Student: The target is a bacterial four helix bundle protein: MQEERRSISSYRDLVVWNAAVDLAVNCYDITTRFPAHELYGMTSQIRRSSTSIAANIAEGHGRESTGAFIQFLRIAQGSLKELETHMVISGRVGLIGQQEMDDILMKASHIGKMLRSMTRSLQRRTS

The starting binder is a nanobody, numbered sequentially along its chain: QVQLVESGGGLVQAGGSLRLSCAASGSDISAAYWGWYRQAPGKQREVVATSLISGSTKYADSVKGRFTISRDNDKNTVDLQMNNLKPEDTADYYCRAIIFTPGNGLQDYWGQGTQVTVSS

This is the structural model for those sequences.
């Protein structure tokens, strides 16, 4: 309980975490309009990958070692790439419009830059 | 189980002010999204104001400049300050929260509503 509360408070100050949560809300909203037959398909995959970005940032921040934090940031980066792939596919099959796809991909790109920047900064501390 | 509890509704004269509040029950939640919605008799529910966890806010054109949404992430509360109220603002007001948990993702909740009546 106390470890969880302290960890939640700390990672909630991270700009990249707040941006990732916003992205997950945007993806939640977009997928609300998907056909019912996608509930366990693309809707599930998008919601899982988008929320995993924020979840892995928070998990890594709660670890005691910088090396563990870096590994969770890399997992978050993987989830980000998975989400981008789902968005491109959703656009090509007509589940989302071009403007919606481009908007999400732009936000994802920004988060990706922040994750990479944070990882490099942390790597300099562990050498 | 998360429950949303609204308060602060009531009767007010045109030109007056009210402050609505909504609190999410629970000790281990993050409200990724807060929204205030309203529904006047015989009309569809409409969004009034929204707040994302990053601090981004949006307002319906009809309330812009008069209403202010504010959130307290530590207390999991959201307020709607409504100034310069007009009879057209008469409606049932509902809060909505989308709650993020790292293990469960996003979950959507609605309050039961609070009545606002603005008399001329």
């Amino acid at each position: 309980m106390q470890e969880e509360r302290r960890s939640i408070s700390s990672y909630r100050d991270l700009v990249v975490w707040n941006a990732a949560v916003d992205l997950a809300v945007n993806c939640y909203d977009i997928t609300t309009r998907f056909p019912a037959h996608e509930l366990y398909g693309m809707t599930s995959q998008i919601r899982r990958s988008s929320t995993s970005i924020a979840a892995n940032i928070a998990e890594g921040h709660g670890r005691e070692s910088t090396g563990a934090f870096i590994q969770f940031l890399r997992i978050a980066q993987g989830s980000l790439k998975e989400l981008e792939t789902h968005m491109v596919i959703s656009g090509r099959v007509g589940l989302i419009g071009q403007q919606e796809m481009d908007d999400i991909l732009m936000k994802a790109s920004h988060i990706g830059k922040m994750l990479r920047s944070m990882t490099r900064s942390l790597q300099r501390r562990t050498s | 189980q998360v429950q949303l509890v609204e308060s602060g509704g009531g009767l007010v004269q045109a030109g007056g002010s009210l402050r609505l509040s909504c609190a999410a029950s629970g000790s281990d939640i993050s409200a990724a999204y807060w929204g205030w919605y309203r529904q006047a008799p015989g009309k569809q529910r409409e969004v009034v104001a929204t707040s994302l966890i990053s601090g981004s806010t949006k307002y319906a054109d009809s309330v812009k400049g008069r209403f202010t949404i504010s959130r307290d992430n530590d207390k999991n509360t959201v307020d709607l300050q409504m100034n310069n109220l007009k009879p057209e603002d008469t409606a049932d007001y509902y809060c909505r929260a989308i709650i993020f948990t790292p293990g469960n993702g996003l979950q959507d909740y609605w309050g039961q509503g609070t009545q606002v009546t603005v008399s001329s």

Tutor: All structures and binding outcomes here come from computation, and none is measured.

Student: True or false: the L52I+G105D variant is predicted to bind less tightly than the parent, our starting design.

Tutor: True, far less tightly. In the parent, CDR2's Leu52 rests against target Asp22 and Val25, and CDR3's Gly105 grazes target Thr51. The variant has no reliable pose, so the cause is unclear.

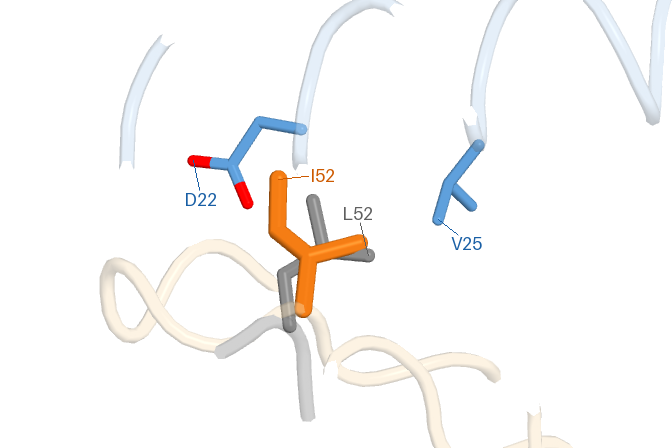
L52I beside target Asp22 and Val25, with the old side chain gray, the new one orange and target residues blue. Throughout, dashed lines are the polar contacts of just the one model drawn; some don't hold up in repeat predictions, and the text doesn't count them.

Student: Does D28G+F100W show enhanced predicted affinity over the parent?

Tutor: No, greatly diminished. CDR1's Asp28 has no lasting contact, but CDR3's Phe100 lies against target Trp17, Thr51, Ala54 and Ala55. Tryptophan may be too bulky there, though the variant cannot be placed confidently.

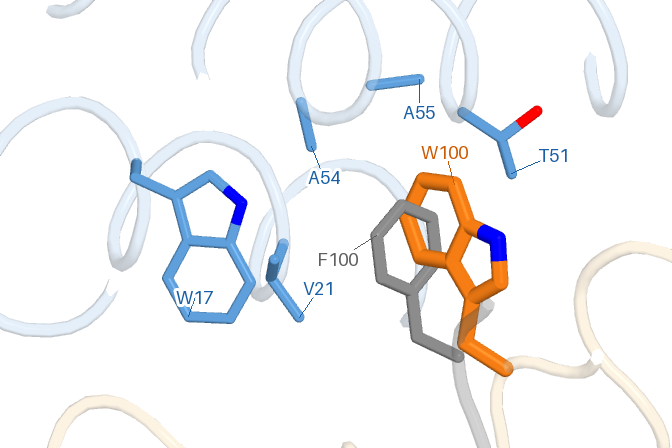
F100W with target Trp17, Thr51, Ala54 and Ala55.

Student: With D28N+L106Q, would the modelled complex be more or less stable?

Tutor: Much less stable, with no dependable pose. CDR3's Leu106 covers target Ala24, Val25, Tyr28 and Thr51. Polar glutamine plausibly suits this largely nonpolar patch poorly, but binder position 28 changes too.

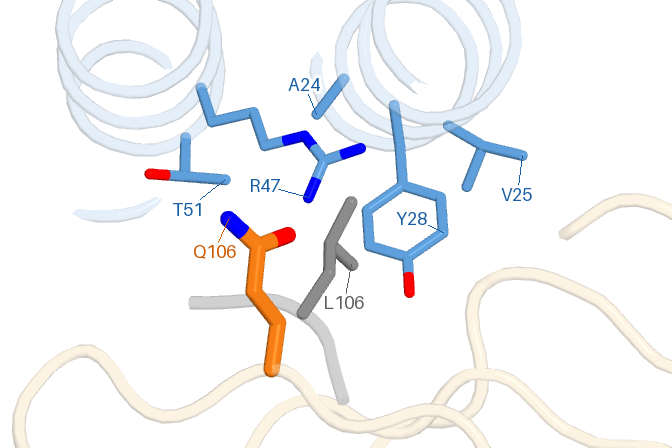
L106Q overlaid on the parent's pose, near target Ala24, Val25, Tyr28 and Thr51.

Student: How does D28M+F100Y compare with the parent in predicted affinity?

Tutor: It falls far short. Met28 makes no steady contact. Tyr100 keeps most of phenylalanine's packing, adds target Val21 and hydrogen bonds to the backbone of target Thr51 and Ala55, while binder Ile53 loses target Trp17. These contacts don't explain so large a drop.

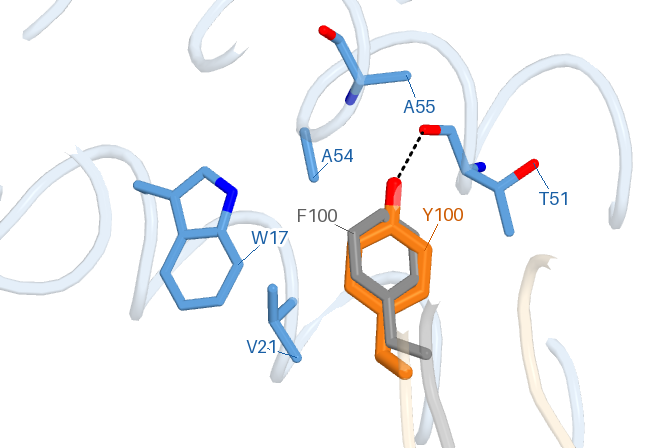
F100Y among target Trp17, Val21, Thr51 and Ala55.

Student: True or false: S54Y is expected to bind less tightly than the parent.

Tutor: True. CDR2's Ser54 hydrogen bonds to target Asp22 through both side chain and backbone. Tyrosine trades that for packing on target Val15 and Asn18, and binder Ile53 leaves target Trp17 and Val21. Binder Gly55 picks up a backbone bond to Asp22, but a small hydrogen bond donor seems to fit position 54 better.

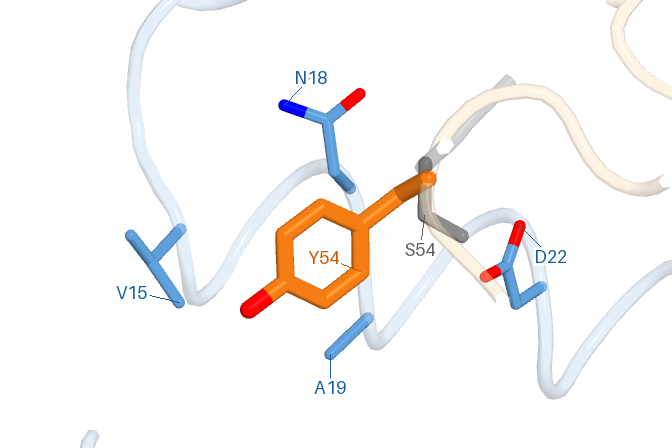
S54Y near target Val15, Asn18 and Asp22.

Student: Does I29T+F100Y enhance predicted affinity?

Tutor: No, it diminishes it. Binder position 29, in CDR1, only brushes target Arg12 either way. Tyr100 makes the same backbone bonds as before, and binder Ile53 again loses target Trp17. Both tyrosine variants do worse, perhaps because burying a hydroxyl is costly, though neither isolates it.

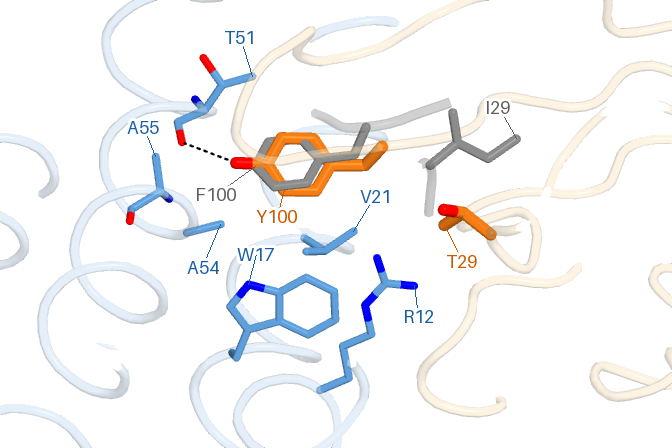
I29T+F100Y with target Arg12, Trp17, Thr51 and Ala55.

Student: Would I98S+T101D make the modelled complex more or less stable?

Tutor: Far less stable, and its pose is uncertain. In CDR3, Ile98 leans on target Tyr28, while Thr101 has no persistent contact. Losing nonpolar bulk or adding charge could be responsible.

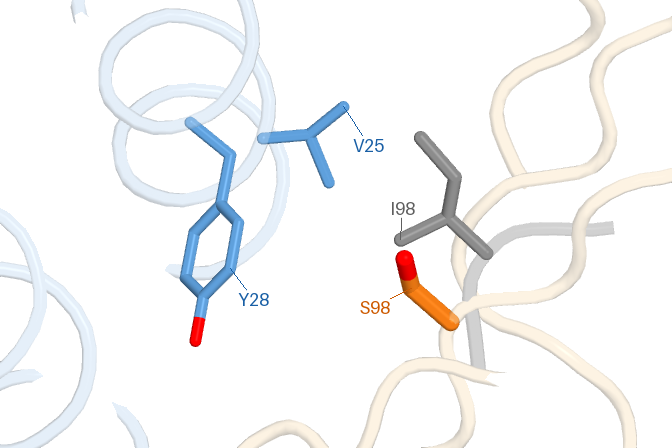
I98S beside target Val25 and Tyr28.

Student: How does predicted affinity for D28G+S54T compare with the parent's?

Tutor: It matches closely, so the parent stays. Thr54 keeps a hydroxyl bonded to target Asp22 and packs on target Asn18, though the backbone bond goes. Gly28 skims target Arg12, and binder Pro102 gains target Tyr11 and Ala58. That D28G is tolerated here points toward tryptophan as the problem in D28G+F100W.

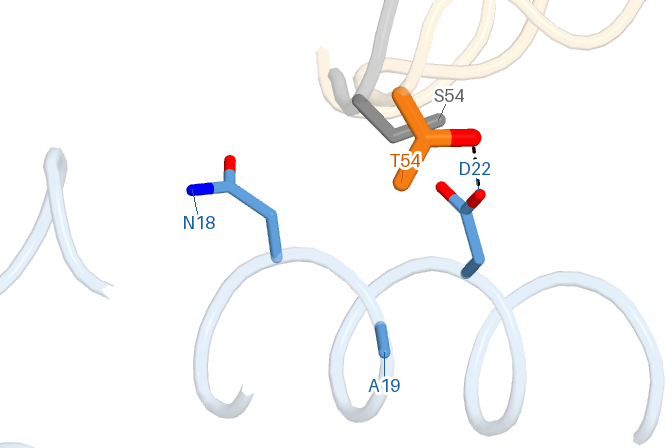
S54T with target Asn18 and Asp22.

Student: True or false: S30N+L52N is predicted to bind less tightly than the parent.

Tutor: False; binding is roughly equal, and the parent is unchanged. In CDR1, Asn30 loses serine's hydrogen bond to target Arg12. Asn52 gives up target Val25 but hydrogen bonds to target Asp22. The losses and gains may cancel.

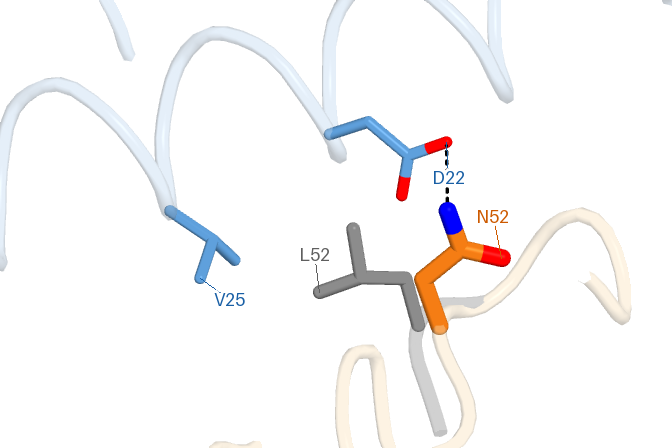
L52N beside target Asp22 and Val25.

Student: Does S30G+L52Y show enhanced predicted affinity?

Tutor: Yes, and it becomes the parent. Gly30 also gives up the bond to target Arg12. Tyr52 keeps leucine's packing on target Asp22 and Val25, and extends to hydrogen bond with target Asn26. That reach may help, though the replacements come together. Binder Arg96 also forms a salt bridge with target Asp29, but so it does in several weaker variants.

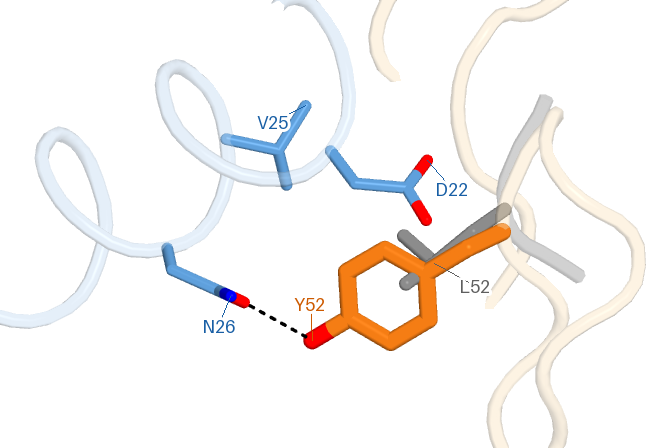
L52Y with target Asp22, Val25 and Asn26.

Student: With I53A+P102L, would the modelled complex be more or less stable?

Tutor: More stable, so both carry forward. In CDR2, Ala53 retains isoleucine's packing on target Asn18 and Val21 and its backbone bond to target Asp22, suggesting the extra bulk is unnecessary. In CDR3, Leu102 touches target Ala58 as well as proline's partner, Ala55. Either replacement could supply the gain.

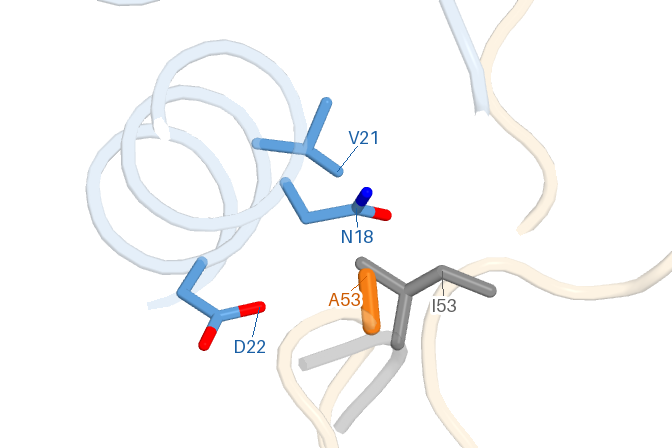
I53A beside target Asn18, Val21 and Asp22.

Student: How does Y52S+L102A compare with this parent in predicted affinity?

Tutor: It falls far short. Ser52 loses the bond to target Asn26 and hardly reaches target Asp22, while Ala102 loses target Ala55 and Ala58. The binder shifts, and its Phe100, Leu106 and Asp108 each shed a contact. Shortening both side chains probably removes too much support.

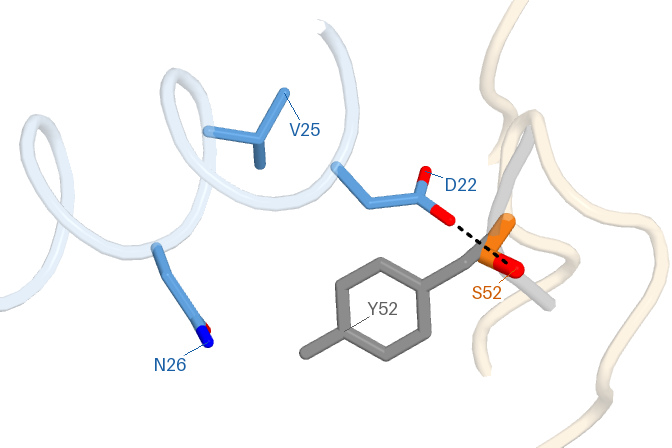
Y52S near target Asp22, Val25 and Asn26.

Student: True or false: F100L is expected to bind less tightly than the parent.

Tutor: True. Here Phe100 packs on target Trp17, Thr51 and Ala54, and its backbone bonds to target Arg12. Leucine keeps only Thr51. Nonpolar character alone appears insufficient; the flat ring likely fills the space better.

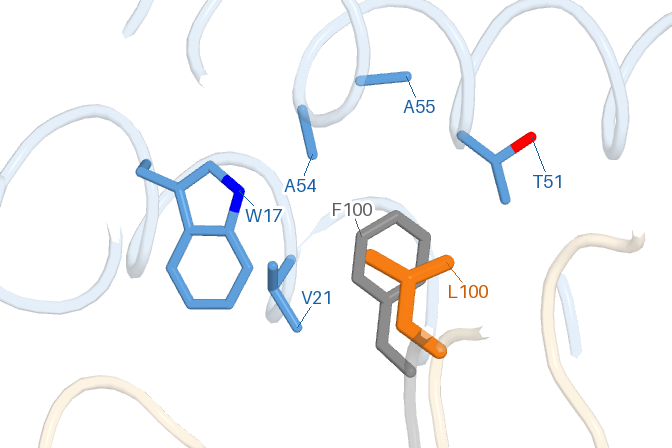
F100L among target Trp17, Thr51 and Ala54.

Student: Does A32V enhance predicted affinity over the parent?

Tutor: Yes, and it is the new parent. CDR1's Ala32 scarcely meets target Val21, whereas valine packs on both Val21 and Trp17, and binder Gly30 gains a backbone bond to target Arg12. Binder Ala53, Phe100 and Leu102 each lose a contact, but filling this nonpolar gap apparently outweighs that.

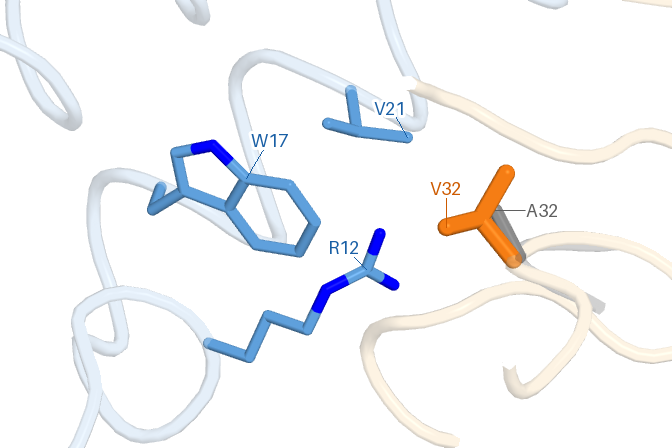
A32V with target Arg12, Trp17 and Val21.

Student: Would R96D+I98T make the modelled complex more or less stable?

Tutor: Much less stable, with no trustworthy pose. At the base of CDR3, Arg96 pairs with target Asp29, and Ile98 now rests on target Val25. Aspartate could repel Asp29, and threonine offers less nonpolar surface, but their effects can't be separated.

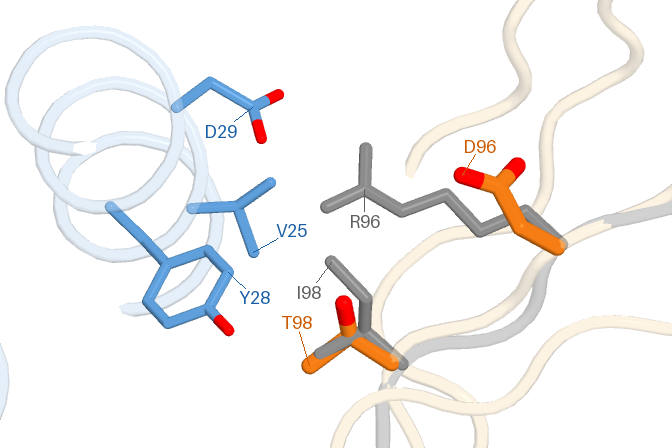
R96D+I98T overlaid on the parent's pose, near target Val25, Tyr28 and Asp29.

Student: Which design is best overall?

Tutor: The one carrying S30G+A32V+L52Y+I53A+P102L, with a confidently modelled interface and far better predicted binding than the start: QVQLVESGGGLVQAGGSLRLSCAASGSDIGAVYWGWYRQAPGKQREVVATSYASGSTKYADSVKGRFTISRDNDKNTVDLQMNNLKPEDTADYYCRAIIFTLGNGLQDYWGQGTQVTVSS

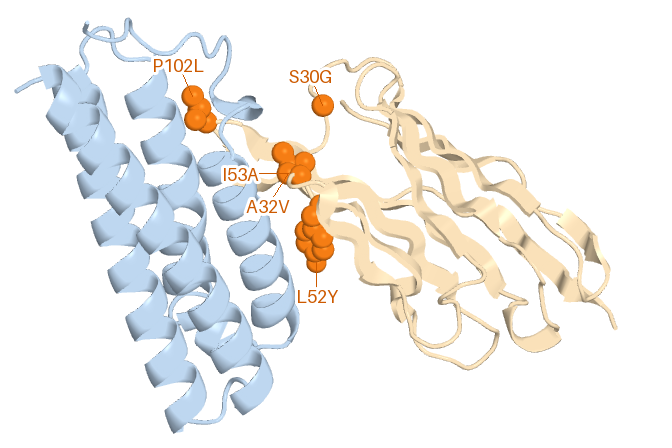
The final complex, with the target pale blue, the binder pale orange and the changed side chains as orange spheres.

Student: What does this target want from a binder?

Tutor: The predictions favor nonpolar cover on its helices: binder Val32 on target Trp17 and Val21, Phe100 on Trp17, Ala54 and Ala55, Tyr33 and Ile98 on Val25, and Leu106 on Ala24, Val25, Tyr28 and Thr51.

They also favor polar partners alongside: a small hydroxyl side chain at binder position 54 for target Asp22, tyrosine at 52 to reach Asn26, and arginine at 96 for Asp29. Binder positions 30 and 53 can be small, since their backbones do the hydrogen bonding.

They disfavor tyrosine at 54 and leucine at 100. On evidence from paired replacements only, also avoid tyrosine or tryptophan at 100, polar residues at 98 or 106, a negative charge at 96, and shrinking 52 and 102 together.